A minibinder against ribonuclease VapC

A tryptophan, with its broad, flat ring, sits on a strand at the site studied here, alongside helices and loops that mix leucines with polar and charged side chains. The target is ribonuclease VapC from Chloroflexota, possibly a single domain of it, and the binder has 92 residues. Computation, not experiment, supplies every structure here and decides whether an edit strengthens binding, weakens it or leaves it alone.

Target sequence: MTIVVDSNLVVALALPLPYDALAVQAFSLWSRQGEWLIAPLLFEYELTSLVRKGVALRQLREERALPVLHQLQQSGVETIAPTPELHRLALRLAERVGQSKAYDAQYLALASRENAPFWTADRRLARAAQSAGLAWVHWIGELTTDHYPL

Starting binder: PSFRHEPFYAGLSPELQRKFEPAYVAAERRYEPIAAKFGAVHAAALDEAESEEERRRAREKHEARLEMARNREADKVDRLVEREQRRLARER

This is the structural model for those sequences.
Amino acid sequence: MTIVVDSNLVVALALPLPYDALAVQAFSLWSRQGEWLIAPLLFEYELTSLVRKGVALRQLREERALPVLHQLQQSGVETIAPTPELHRLALRLAERVGQSKAYDAQYLALASRENAPFWTADRRLARAAQSAGLAWVHWIGELTTDHYPL
Amino acid sequence: PSFRHEPFYAGLSPELQRKFEPAYVAAERRYEPIAAKFGAVHAAALDEAESEEERRRAREKHEARLEMARNREADKVDRLVEREQRRLARER
Repeated sequence: MTIVVDSNLVVALALPLPYDALAVQAFSLWSRQGEWLIAPLLFEYELTSLVRKGVALRQLREERALPVLHQLQQSGVETIAPTPELHRLALRLAERVGQSKAYDAQYLALASRENAPFWTADRRLARAAQSAGLAWVHWIGELTTDHYPL
Repeated sequence: PSFRHEPFYAGLSPELQRKFEPAYVAAERRYEPIAAKFGAVHAAALDEAESEEERRRAREKHEARLEMARNREADKVDRLVEREQRRLARER
């Protein structure tokens, strides 16, 4: 099966973040289940920015930034190039969820097209998407052993 | 352990195992240098850790990253096997 993941979940495998234990648990579970991890191409640019933010917040030493970024880029998330149809779907989903920008909606569009769940560290996004009827969007805090057995 | 100890591979017919064994060996060889590079990044993280809790968390993250990378390399071959399984099913 396929799962769409956001960049904040992946960067938690290298930076100290409040949800990093949940991210570890999720990725280990999905690996053992043989899940396909995908994200929009935007993900790669977001990884660079999140690593840079980690350096700026002193969560990561500057000399480690490039090796860590390279490692995260090889972590097993496949990026998917945009298409005109994905852009159109992203605009519709941004409107439906009430987002003024379409960056998060690129993830929603990919997940919708692939008929896949989208897992995110962004609770506000997940709640907004769920309230708009997108029940396949999950906040990482929803992960439990009973819900997603190993 | 090799990808050939994974449940997916173990469940294949002997014919499919023999057919795809070279592809799994190639996948293991692609994974080895990735794992080595991840090990170097992990060693740096351990050197920077200031507590046992930080070292434990670093080990957990390292293991998760290795599992993800390993899964990706194995899945490239598993998808080829699944395509062949569908082809054989259509021929019957």

Each variant carries one edit to the binder and is compared with the baseline, the best design so far, which is initially the starting binder.

What does E48R, in the binder's second helix, do to binding?

Prediction: Binding is greatly reduced. Binder Glu48 lies against target Arg61 and Arg64 and forms salt bridges with both, whereas the variant cannot be placed reliably on the target. Arginine probably turns that attraction into repulsion.

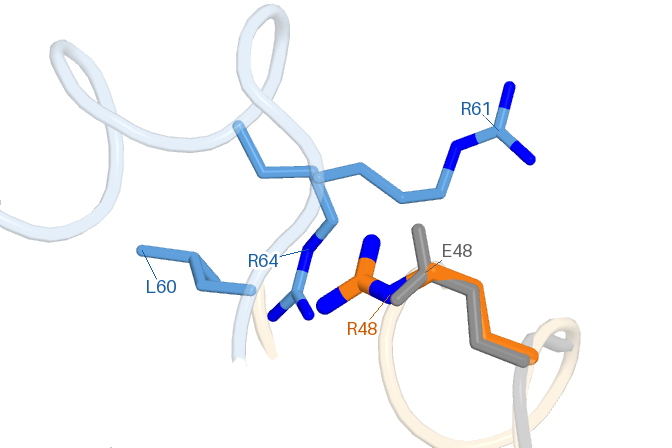
E48R near target Arg61 and Arg64, with the old side chain gray, the new one orange and target residues blue. In every panel, a dashed line is a polar contact in that particular model; a bond that most other predictions lack is treated as absent in the text.

How does I34S, in the same helix, fare?

Prediction: The variant binds far more weakly. Binder Ile34 only grazes target Gln74, and serine keeps no lasting contact. Binder Arg72 gains contact with target Glu78, but binder Phe38 loses target Gln74, and binder Glu48 loses its salt bridge to target Arg64. Isoleucine may help position the helix, so that a small polar replacement is felt farther along.

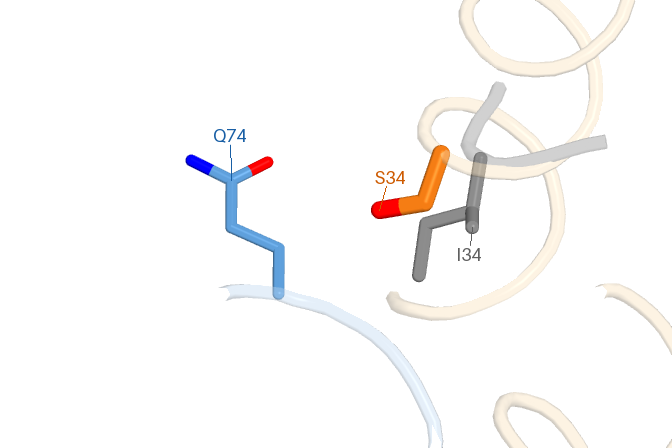
I34S with target Gln74.

What follows from A64L, in the third helix?

Prediction: Binding drops sharply. Binder Ala64 lightly brushes target Leu13, Val24 and Ser28; with leucine, no dependable complex emerges. Although the surroundings are partly hydrophobic, there is probably too little room for a branched side chain.

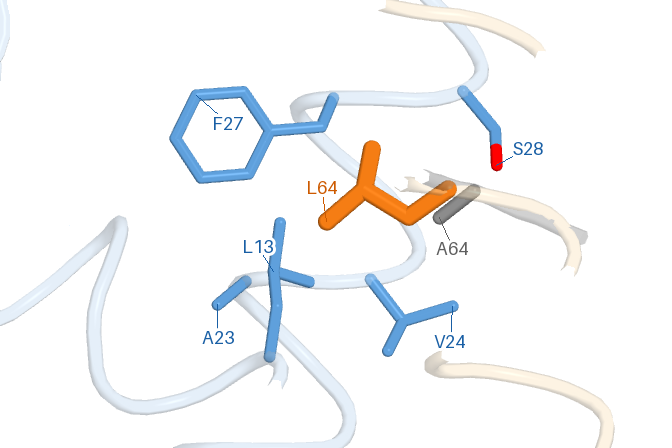
A64L among target Leu13, Val24, Phe27 and Ser28.

What is the effect of A26E, in the second helix?

Prediction: Binding is essentially unchanged, and the baseline stays. Neither alanine nor glutamate makes sustained contact with the target, which likely explains why the charge is tolerated. Binder Asn71 loses contact with target Ser31 at no evident cost.

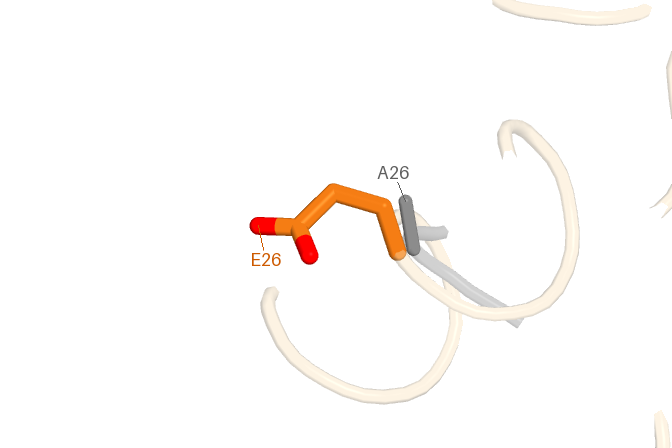
E26's position after the A26E edit, with no target residue close enough to draw.

How does E67R, in the third helix, compare?

Prediction: Binding stays about the same, so the edit is not kept. Binder Glu67 rests against target Ser31. Arginine preserves that contact and adds a hydrogen bond to target Ser28. These neutral serines seem to accept either charge, and the added bond may only repay the cost of taking polar groups out of water.

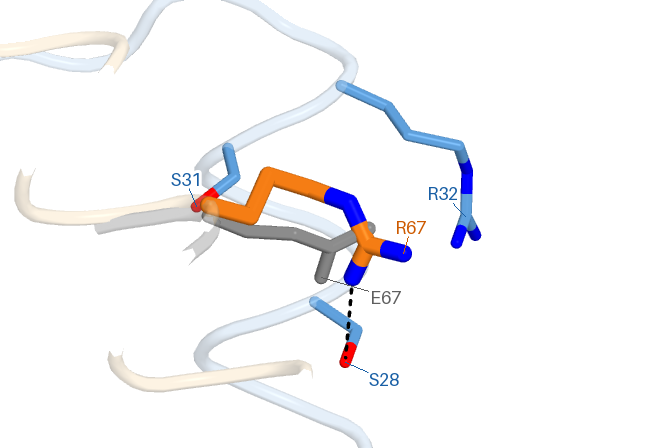
E67R with target Ser28, Ser31 and Arg32.

What happens with A44K, in the second helix?

Prediction: Binding is much reduced. Binder Ala44 sits against target Arg64, and the lysine variant finds no convincing placement. A long, positive side chain could both crowd and repel that arginine.

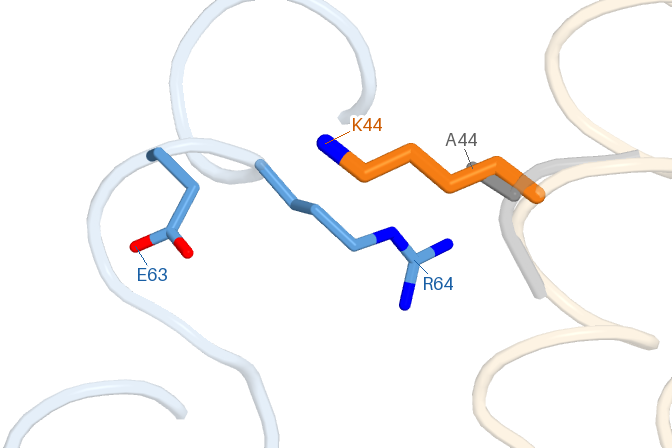
A44K beside target Glu63 and Arg64.

Where does K61M, in the third helix, leave binding?

Prediction: It is far weaker. Binder Lys61 hydrogen bonds to the backbone of target Ala12 and Leu15, forms a salt bridge with target Asp20, and lies along target Leu13 and Val24. The variant's position on the target is uncertain. Methionine resembles the greasy stem of lysine but lacks its charged, hydrogen-donating tip, which is probably what this spot needs.

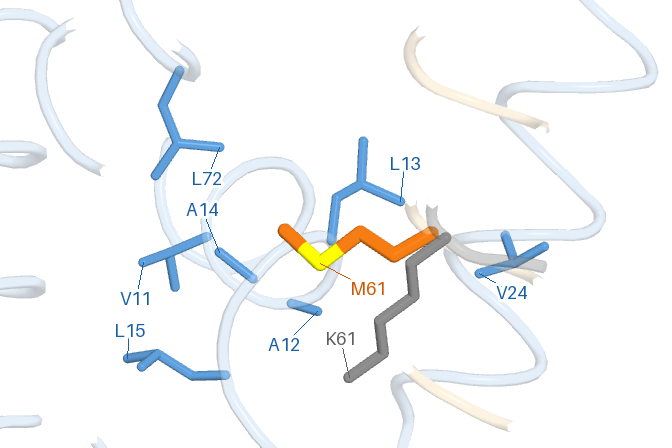
K61M near target Ala12, Leu13, Leu15 and Val24.

What comes of M68N, also in the third helix?

Prediction: Binding suffers a large loss. Binder Met68 nestles against target Leu13, Phe27 and Ser75, while asparagine yields no trustworthy arrangement. A shorter, polar side chain presumably covers this largely hydrophobic patch poorly.

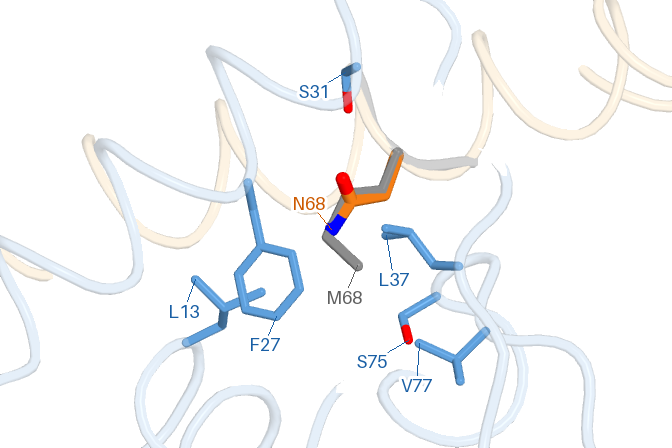
M68N with target Leu13, Phe27 and Ser75.

How does the design respond to N71S, a turn farther on?

Prediction: It binds much more weakly. Binder Asn71 touches target Ser31, and the serine variant has no well-defined binding position. Serine may be too short, but the contacts do not really explain the result, since A26E loses the same contact harmlessly.

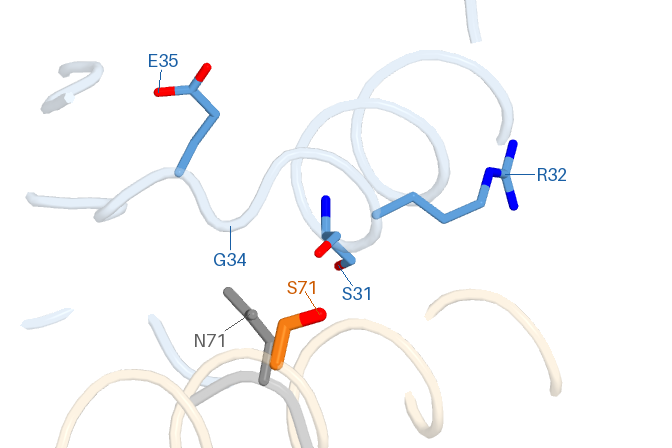
N71S near target Ser31, Gly34 and Glu35.

What does V41Q, in the second helix, bring?

Prediction: Binding is strongly reduced. Binder Val41 fits against target Pro67 and Gln71; with glutamine, the complex cannot be modelled with confidence. A compact nonpolar group likely suits the proline ring better than a longer chain ending in an amide.

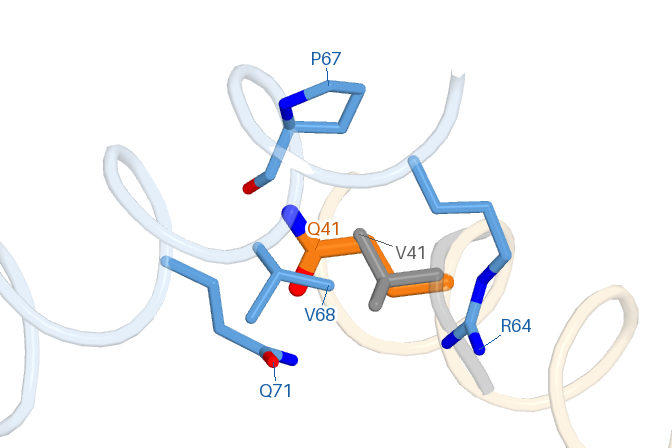
V41Q with target Pro67, Val68 and Gln71.

How does F38R, a turn earlier, perform?

Prediction: Binding falls steeply. The ring of binder Phe38 leans on target Gln71 and Gln74, and the arginine variant settles into no reliable position. The glutamines, though polar, may be better served by a rigid aromatic face than by a flexible charged chain.

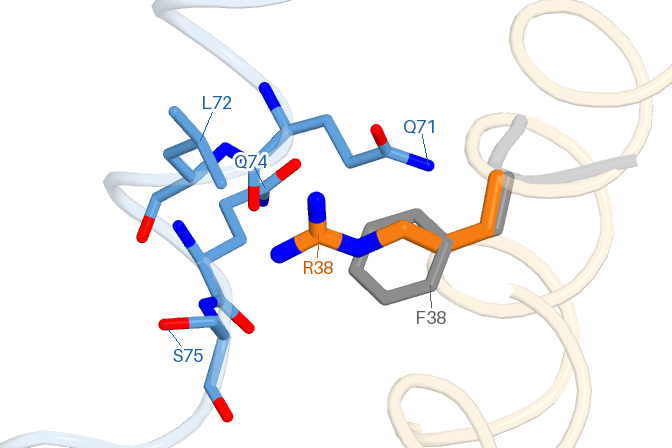
F38R beside target Gln71 and Gln74.

What is the outcome of K61E, in the third helix?

Prediction: The variant binds far more weakly. Its placement is unresolved, and glutamate can neither donate hydrogen bonds to the backbone of target Ala12 and Leu15 nor pair with target Asp20, as binder Lys61 does. Together with K61M, this points to a need for a positive donor.

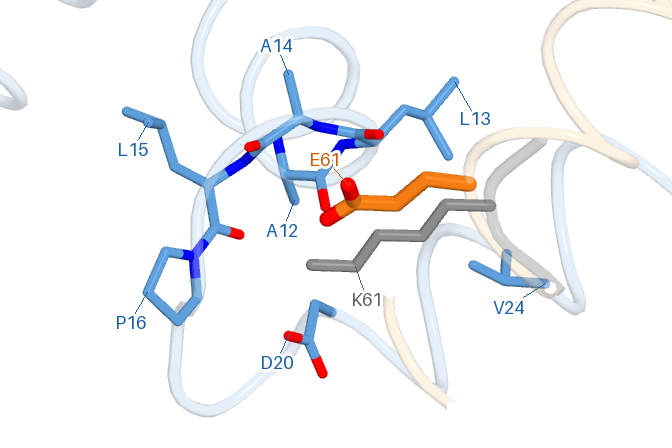
K61E near target Ala12, Leu15 and Asp20.

What does E48V, in the second helix, do?

Prediction: Binding is greatly reduced. Valine cannot make the salt bridges of binder Glu48 to target Arg61 and Arg64, and no credible complex forms. Since neutral and positive replacements both do badly, the attraction itself appears to matter.

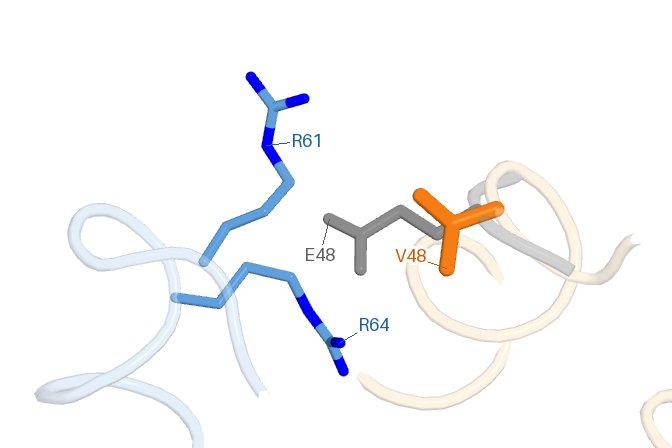
E48V with target Arg61 and Arg64.

What results from R79W, late in the third helix?

Prediction: Binding is much weaker. Binder Arg79 lies against target Trp36. In the variant the binder sits differently, with its new tryptophan touching target Arg58 and hydrogen bonding to that residue's backbone. These contacts belong to a less favored arrangement and do not explain why the original is abandoned.

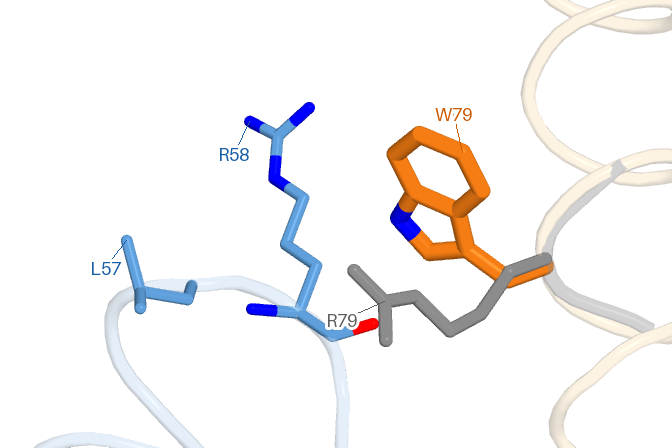
R79W with target Leu57 and Arg58.

How does E67T, in the same helix, turn out?

Prediction: Binding is roughly unchanged, and the baseline stands. Threonine only skims target Ser31, which binder Glu67 contacts more fully. Binder Lys61 also loses touch with target Val24, and binder Asn71 with target Ser31. As with E67R, the position seems permissive.

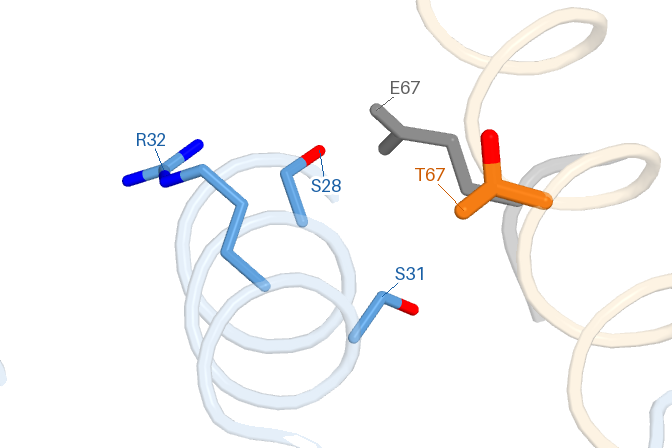
E67T near target Ser28, Ser31 and Arg32.

What is the effect of R65Y, in the third helix?

Prediction: Binding is reduced. Binder Arg65 lies against target Leu13 and Gln71, hydrogen bonding to the leucine's backbone and to the glutamine. Tyrosine keeps the packing but not the bonds, which plausibly accounts for the loss. Elsewhere, binder Asn71 trades packing for a hydrogen bond with target Ser31, and binder Asp75 loses target Trp36.

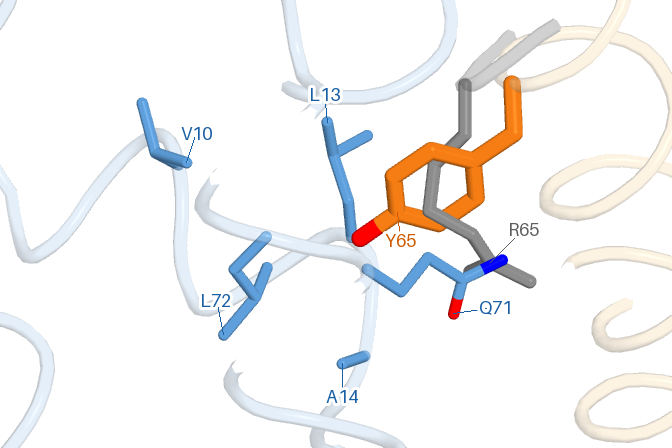
R65Y with target Leu13 and Gln71.

How does D75A, farther along that helix, fare?

Prediction: Binding is improved, and the variant becomes the baseline. Binder Asp75 touches target Trp36, as does the alanine. Binder Asn71 now reaches target Gly34, and binder Arg72 reaches target Glu78. A methyl group probably suits the tryptophan ring better than a water-seeking carboxylate, and alanine also tends to stabilize helices.

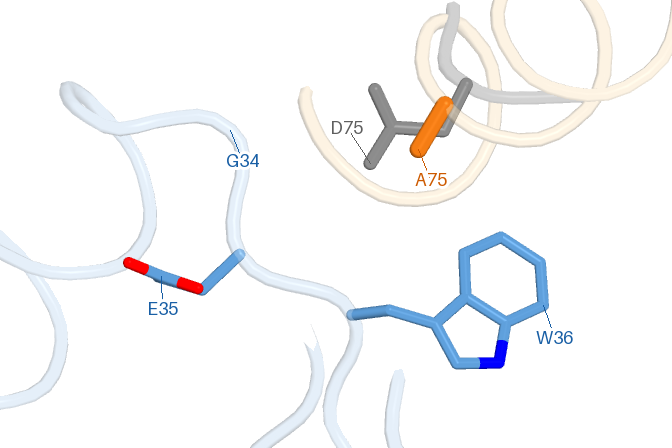
D75A with target Gly34, Glu35 and Trp36.

What does E6R, in a loop near the binder's N-terminus, do with D75A in place?

Prediction: The variant binds more tightly, and the edit is kept. Binder Glu6 has no persistent target contact, and arginine just brushes target Gly34. So faint a contact hardly explains the gain. A positive charge might suit neighboring target Glu35, but no salt bridge is seen.

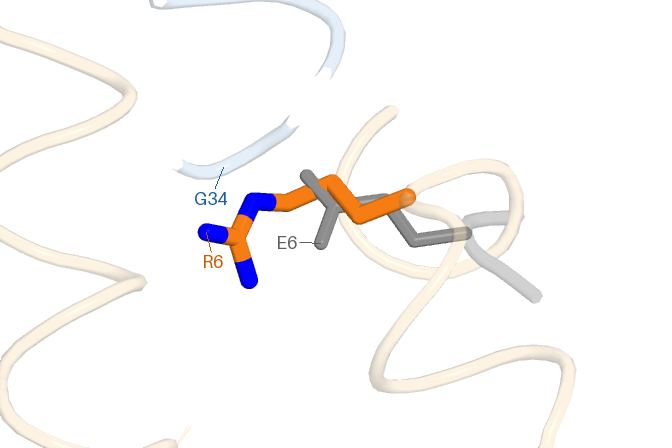
E6R with target Gly34.

The best design overall carries D75A and E6R. It is predicted to bind far more tightly than the starting binder, with a confidently modelled interface.

Final binder: PSFRHRPFYAGLSPELQRKFEPAYVAAERRYEPIAAKFGAVHAAALDEAESEEERRRAREKHEARLEMARNREAAKVDRLVEREQRRLARER

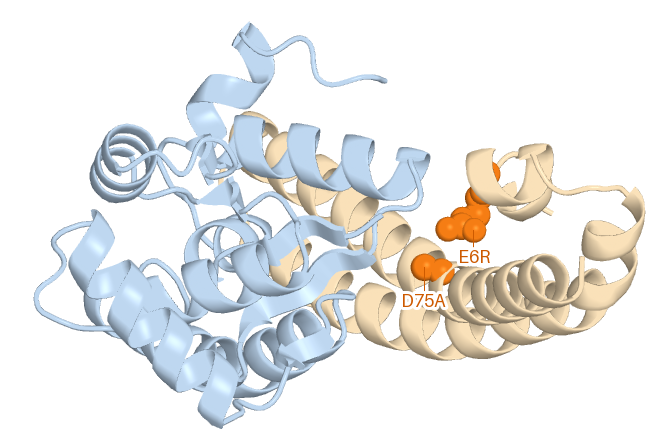
The final complex, with the target pale blue, the binder pale orange and the side chains of E6R and D75A as orange spheres.

The predictions favor a binder that matches this target's charges and backbone. Binder Glu48 supplies an acid for target Arg61 and Arg64, binder Lys61 a positive donor for target Asp20 and the backbone of target Ala12 and Leu15, and binder Arg65 hydrogen bonds for target Leu13 and Gln71. Nonpolar packing is favored at binder Phe38, Val41 and Met68, with the methionine covering target Leu13 and Phe27. Alanine is preferred at binder positions 44 and 64, and at 75 against target Trp36. Binder Ile34, Asn71 and Arg79 are worth keeping and Arg6 is favored, for less certain reasons, while binder positions 26 and 67 tolerate the changes tried. The predictions discourage removing or reversing the paired charges, making the nonpolar contacts polar, and putting long side chains where alanine lies close to the target.